Mutating an antibody Fv against the bacterial protein Sterm_3079

The target is Sterm_3079, a bacterial protein of the UPF0310 family, and the sequence used here may be a single domain of it.

Target sequence: MKNKKFWIGVVSKNNAMKGAKGGFIQLCHGKKAPLAKIKKGDFLVYYSSKEDIDDKKPYQYFTAVAEITGDFEYQYDMGYGFVPFRKDARFYKCDEADIRPLIPELSFIEDKKHWGYYFRYNYLEISRDDFIIIWKAMNVQYK

Starting antibody: VH: QVQLVQSGAEVRKPGASVKVSCKASGDSFSNYAYSWVRQAPGQGLEWMGSILLLFDHIAYAQKFQGRVTITADESTSTAYMELSSLRSEDTAIYYCARELISSRALESWGKGTLVTVSS VL: DIQMTQSPSTLSASIGDRVTITCRASEGLNNGLAWYQQKPGKAPKLLIYKASTLQSGAPSRFSGSGSGTDFTLTISSLQPDDFATYYCQQELKIPLTFGGGTKLEIK

The site combines a helix carrying Arg128, Asp129, Phe131, Ile132, Trp135 and Lys136 with the strand residues Phe6 and Phe43. Lys4, Glu105 and a tail containing Tyr142 lie around it. Antibody residues are prefixed H: for the heavy chain or L: for the light chain, while target residues have no prefix. Numbering is sequential along each chain.

All structures and binding effects described here are computed predictions, not measurements. Each variant is made from the best design so far, called the template, and compared with it.

Under H:Phe55 to Tyr together with H:Ser102 to Asp, predicted affinity moves sharply downward. In the template, H:Phe55 of CDR-H2 nestles among Phe6, Phe43, Phe131, Ile132 and Trp135, and makes a backbone hydrogen bond with Arg128. H:Ser102 of CDR-H3 only grazes Lys136 and Asn139. The variant cannot be placed reliably on the target. Burying a hydroxyl in such a greasy pocket could be costly, but the aspartate may be responsible too. Neither mutation is kept.

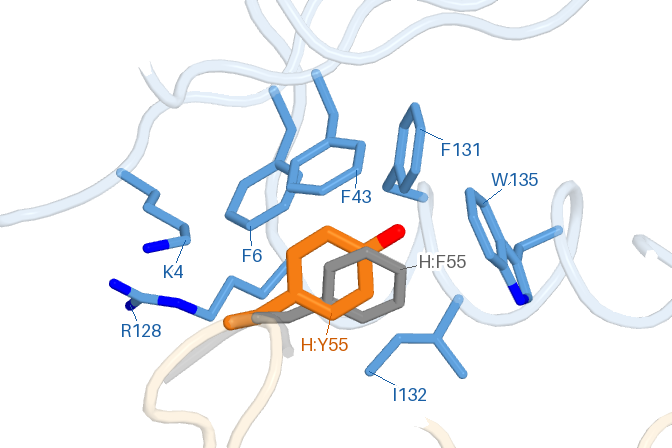
H:Phe55 to Tyr, laid onto the template's pose near Phe6, Phe43, Phe131, Ile132 and Trp135, with the old side chain gray, the new one orange and target residues blue. In every panel, a dashed line is a polar contact in that particular model; the description keeps to bonds found in a majority of the models.

The binder with H:Arg104 to Phe is predicted to roughly match the template. Both side chains lie against Lys136, and the ring also reaches Ile132. Elsewhere, H:Asn31 gains a backbone hydrogen bond with Tyr142 and H:Ser102 settles against Asn139, but H:Leu52 loses Ile132 and L:Glu27 comes close to the like-charged Glu105. These shifts may cancel, and the arginine's charge appears dispensable. The template is unchanged.

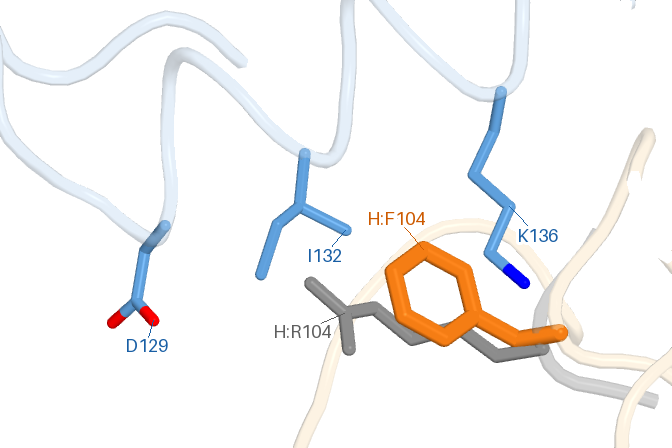
H:Arg104 to Phe, with Asp129, Ile132 and Lys136.

It would seem that L:Leu92 to Tyr leaves predicted affinity lower. The leucine, in CDR-L3, rests against Glu105. With tyrosine the model finds no dependable binding arrangement, so there are no new contacts to explain the drop. Leucine stays.

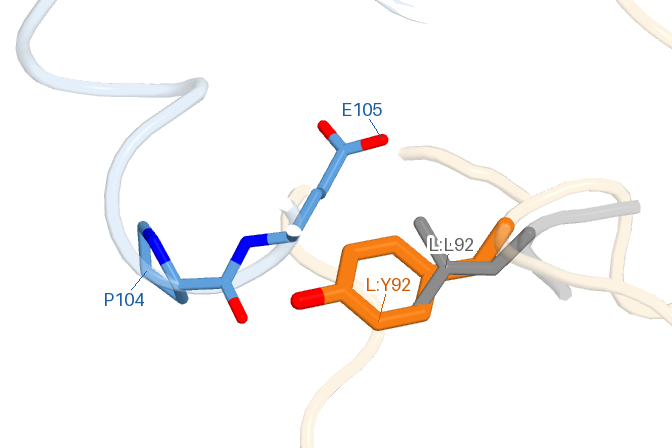
L:Leu92 to Tyr, with Pro104 and Glu105.

Setting H:Glu99 to Asp against the template, the computed advantage goes to the template by a wide margin. This CDR-H3 glutamate forms a salt bridge with Lys136, whereas the variant's placement is uncertain. Aspartate keeps the charge but is one methylene shorter, which suggests that the bridge depends on reach as well. Glutamate is retained.

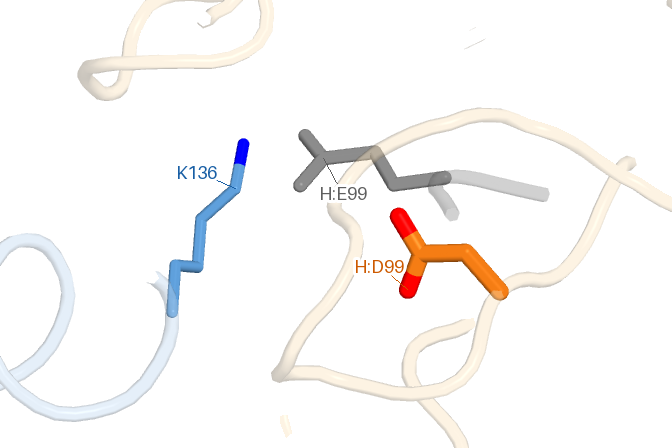
H:Glu99 to Asp, with Lys136.

H:Ser102 to Arg comes out as a large predicted regression from the template. The serine just brushes Lys136 and Asn139, and the arginine variant yields no trustworthy complex. A long cation beside Lys136 may bring crowding or repulsion, so even a position with little contact can be restrictive. The mutation is dropped.

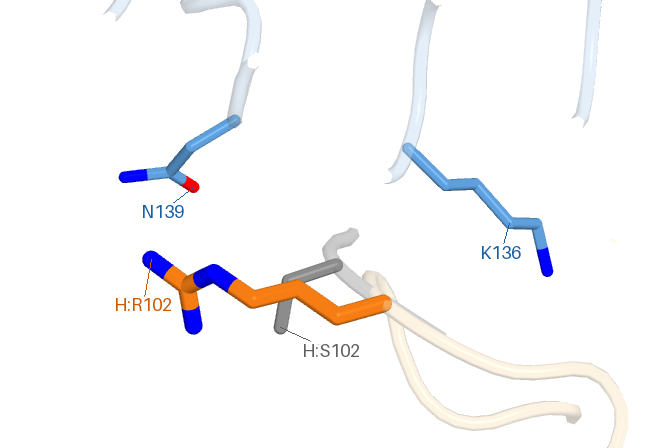
H:Ser102 to Arg, with Lys136 and Asn139.

Under H:Tyr32 to Ser, the modelled affinity moves upward. Neither side chain at this CDR-H1 position touches the target consistently. The new contacts appear elsewhere: H:Ile101 meets Asn139, and L:Asn30 hydrogen-bonds to Glu105 and the backbone of Pro101. The effect is presumably indirect, with removal of the ring perhaps letting nearby loops settle differently. This variant becomes the template.

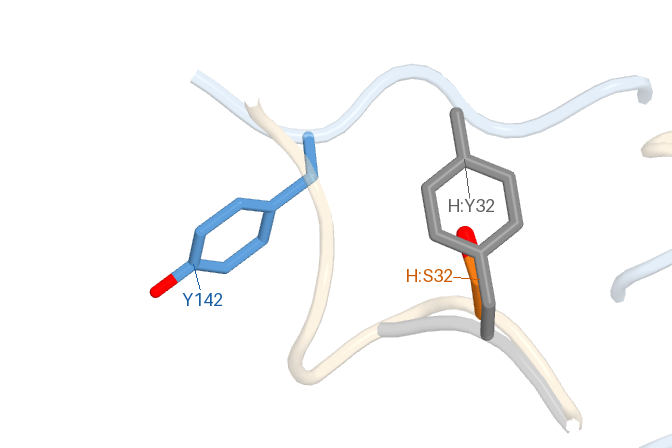
H:Tyr32 to Ser, with Tyr142.

The binder with H:Asn31 to Ser and H:Ile101 to Arg is expected to outbind the template. H:Ser31 lies against Tyr142, as the asparagine did. H:Arg101 keeps the isoleucine's contact with Asn139, adds a hydrogen bond to it and extends to Gln141, as suits a long polar side chain among amides. H:Leu54 also gains contact with Tyr142 and a backbone hydrogen bond with Lys4. This comparison cannot divide the credit, and both mutations are carried forward.

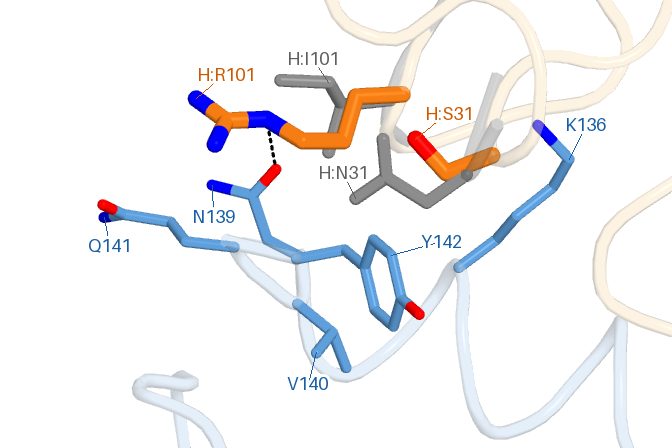
H:Ile101 to Arg and H:Asn31 to Ser, with Asn139, Gln141 and Tyr142.

On this template, it would seem that L:Leu92 to Tyr leaves predicted affinity about where it was. The tyrosine now leans on Glu105 just as leucine does. The earlier penalty therefore looks dependent on the rest of the antibody, and is unlikely to reflect a simple lack of room for the ring. With nothing gained, leucine remains.

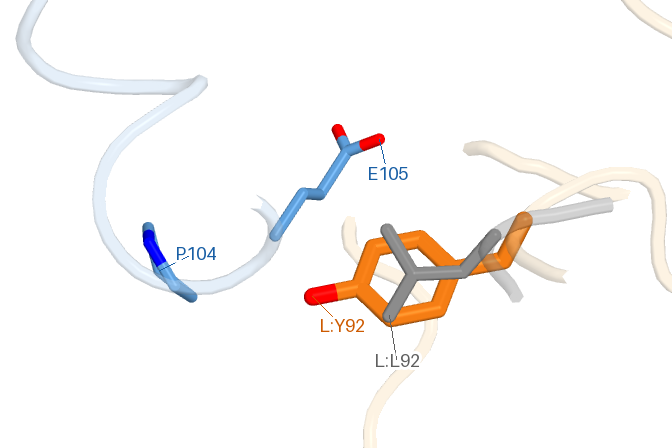
L:Leu92 to Tyr on the updated template, with Pro104 and Glu105.

Between H:Leu54 to Asn and the template, predicted binding strongly favors the template. The leucine fits against Phe43, Trp135 and Tyr142, alongside its backbone hydrogen bond with Lys4. No convincing arrangement emerges for the variant. Asparagine is similar in size, but its polar amide is probably a poor partner for these aromatic surfaces. It is discarded.

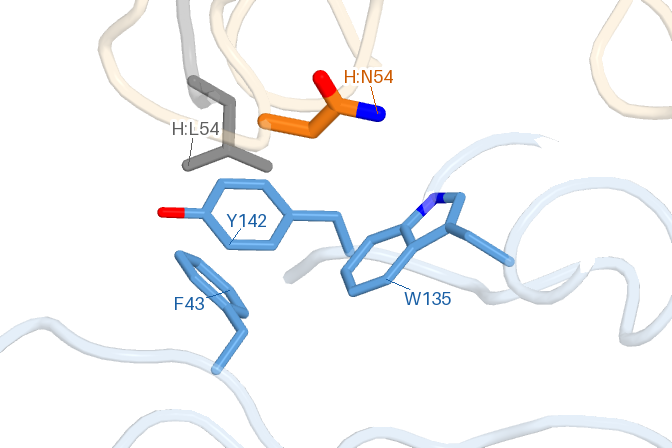
H:Leu54 to Asn, with Phe43, Trp135 and Tyr142.

H:Ser30 to Ile registers as a predicted improvement on the template. The serine, in CDR-H1, scarcely reaches Tyr142, whereas isoleucine makes solid contact with it. A larger nonpolar side chain plausibly covers more of the ring at the edge of the interface. The mutation joins the template.

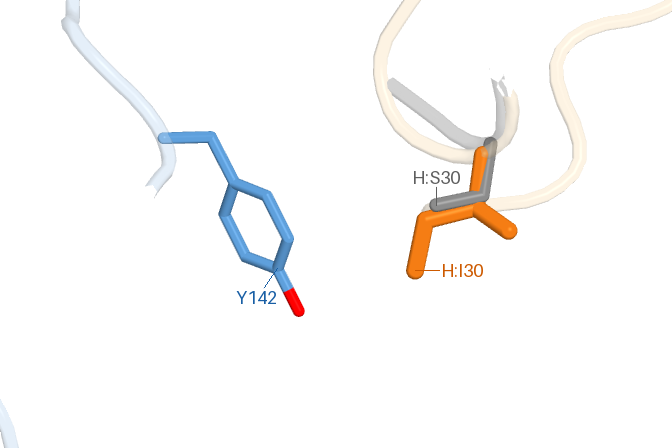
H:Ser30 to Ile, with Tyr142.

Under H:His57 to Arg, computed affinity falls steeply. The CDR-H2 histidine sits against Arg128 and Ile132 while hydrogen-bonding to Asp129. Arginine could in principle pair with that aspartate, but the model cannot position the variant with confidence. A longer, positively charged side chain next to Arg128 may fit less well than the compact ring. Histidine stays.

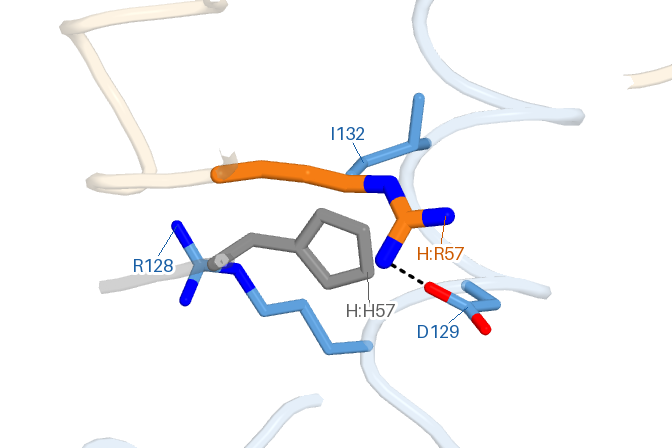
H:His57 to Arg, with Arg128, Asp129 and Ile132.

The binder with H:Glu99 to Ser is predicted to underperform the template by far. The salt bridge with Lys136 gives way to a glancing contact. H:Asp56 gains a salt bridge with Lys4, while H:Leu54 loses its backbone hydrogen bond there. Taken with the aspartate variant, this suggests that the position needs both the charge and the length of glutamate, which is kept.

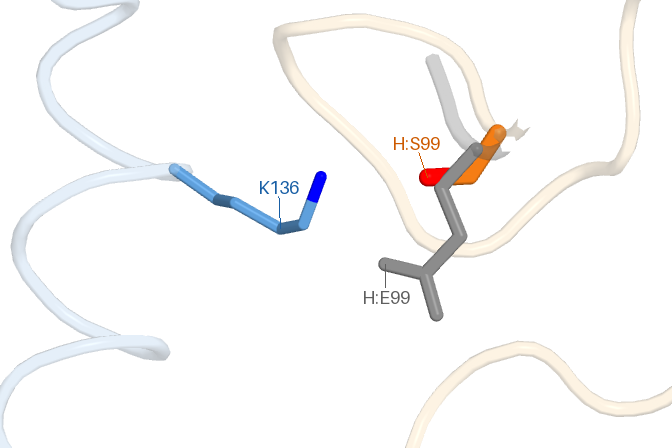
H:Glu99 to Ser, with Lys136.

It would seem that H:Leu54 to Met leaves modelled affinity lower. Methionine still contacts Phe43, Trp135 and Tyr142, and also reaches the target's Tyr92. L:Asn30 picks up a hydrogen bond to Glu105, but the backbone bond with Lys4 is lost, as is the contact of H:Leu52 with Ile132. The penalty is milder than with asparagine, so nonpolar character probably helps, with leucine's branched shape fitting best. The template stands.

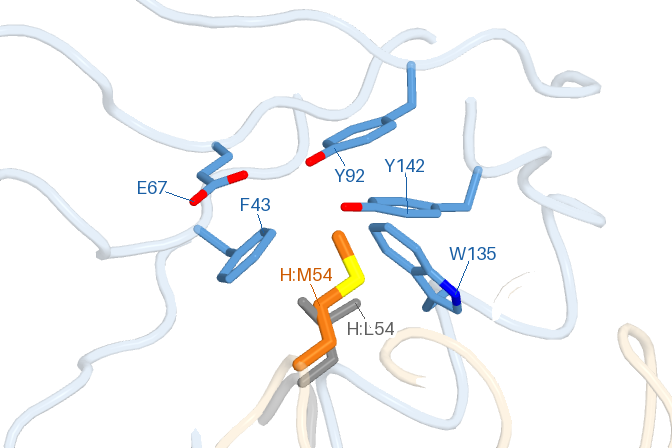
H:Leu54 to Met, with the target's Phe43, Tyr92, Trp135 and Tyr142.

When H:Leu52 to Ile plus H:Arg101 to Pro is weighed against the template, the predicted advantage is the template's. H:Ile52 preserves the contact with Ile132. Proline only skims Lys136 and Asn139, giving up the hydrogen bond to Asn139 and the contact with Gln141. H:Asp56 moves against Lys4, but H:Leu54 loses its bond there and H:Ser102 leaves Asn139. The lost arginine contacts are a plausible cause, though neither mutation is tested alone. Both are set aside.

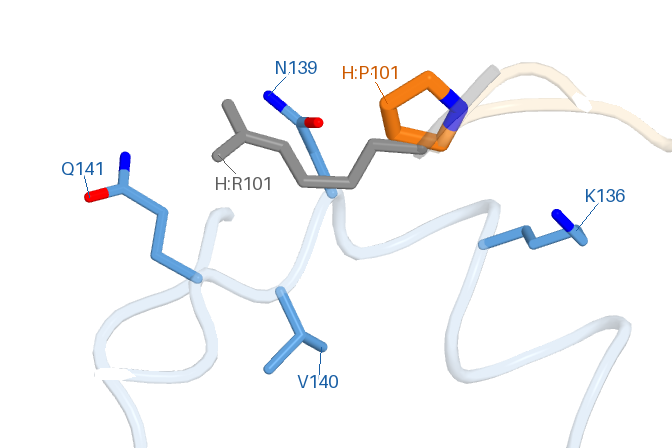
H:Arg101 to Pro, with Lys136, Asn139, Val140 and Gln141.

H:Ser31 to Asn, which restores the starting residue, amounts to a large computed regression. Both side chains touch Tyr142. The H:Leu54 bond with Lys4 and the H:Ser102 contact with Asn139 disappear, while H:Asp56 meets Lys4, H:Arg104 meets Ile132 and L:Asn30 bonds to the backbone of Pro101. These exchanges do not readily explain the size of the drop. The reversion does show that serine matters in its own right in this template, perhaps because its small size lets neighboring loops seat well. Serine is retained.

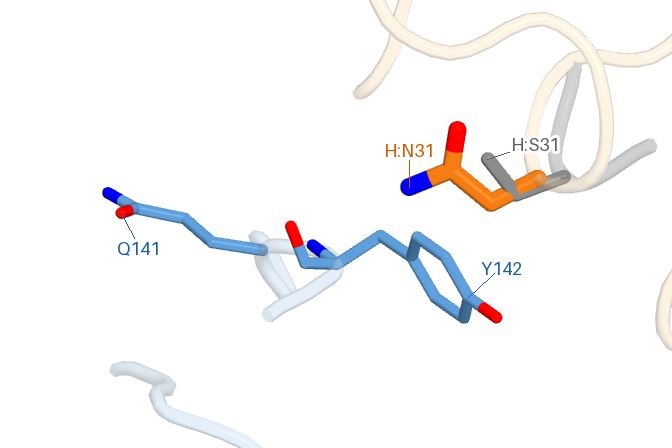
H:Ser31 to Asn, with Gln141 and Tyr142.

Under L:Leu92 to Asn, predicted affinity hardly moves. Asparagine makes only a faint contact with Glu105, where leucine rests firmly. As tyrosine was also neutral once the heavy chain had changed, this contact appears to contribute little in the later templates. Leucine is left in place.

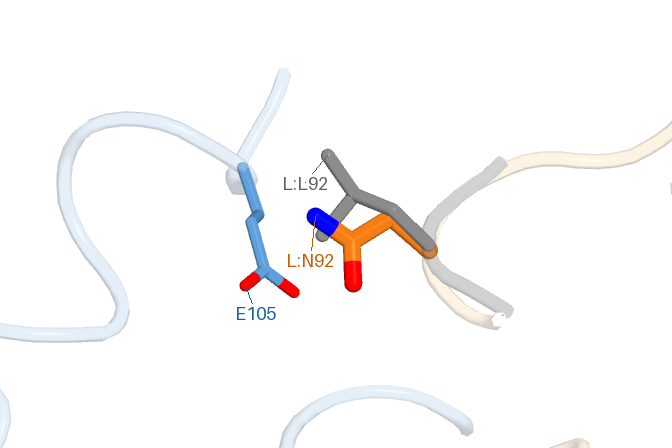
L:Leu92 to Asn, with Glu105.

The best design overall carries H:Ser30 to Ile, H:Asn31 to Ser, H:Tyr32 to Ser and H:Ile101 to Arg. It is predicted to bind far better than the starting antibody, and its interface is modelled with confidence.

Final antibody: VH: QVQLVQSGAEVRKPGASVKVSCKASGDSFISSAYSWVRQAPGQGLEWMGSILLLFDHIAYAQKFQGRVTITADESTSTAYMELSSLRSEDTAIYYCARELRSSRALESWGKGTLVTVSS VL: DIQMTQSPSTLSASIGDRVTITCRASEGLNNGLAWYQQKPGKAPKLLIYKASTLQSGAPSRFSGSGSGTDFTLTISSLQPDDFATYYCQQELKIPLTFGGGTKLEIK

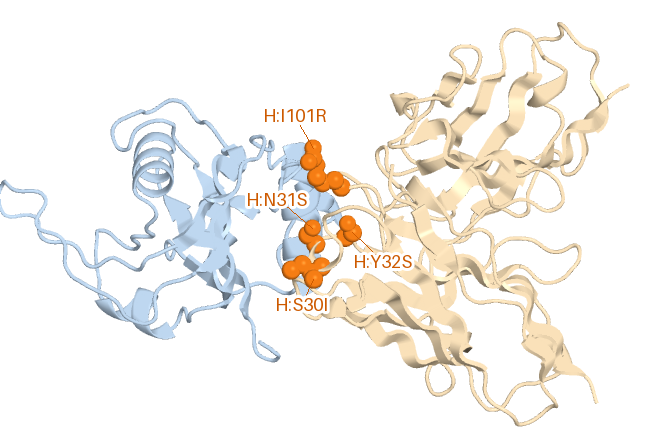
The whole final complex, with the target pale blue, the antibody pale orange and the side chains that differ from the start as orange spheres.

For this target, the predictions favor a nonpolar CDR-H2 core. H:Phe55 occupies the pocket formed by Phe6, Phe43, Phe131, Ile132 and Trp135, with H:Leu54 against the neighboring aromatics and H:Leu52 on Ile132. Beside them, the compact H:His57 hydrogen-bonds to Asp129. In CDR-H3, Lys136 calls for a full-length glutamate at H:99, supported by backbone hydrogen bonds involving H:Leu100 and H:Ser103.

Along the target's tail, the predictions favor a nonpolar isoleucine at H:30 to cover Tyr142 and small serines at H:31 and H:32. The long, polar H:Arg101 suits Asn139 and Gln141, although its separate contribution is unproven. H:104 accepts phenylalanine, and L:92 accepts tyrosine or asparagine in the improved backgrounds, all without predicted gain.

The changes to avoid, by these predictions, are shortening or neutralizing H:Glu99, replacing H:Leu54 with a polar or longer side chain, returning asparagine to H:31, and placing arginine at H:57 or H:102, next to the target's own positive charges. Tyrosine at H:55 with aspartate at H:102, and isoleucine at H:52 with proline at H:101, are disfavored as pairs, with their individual effects unresolved.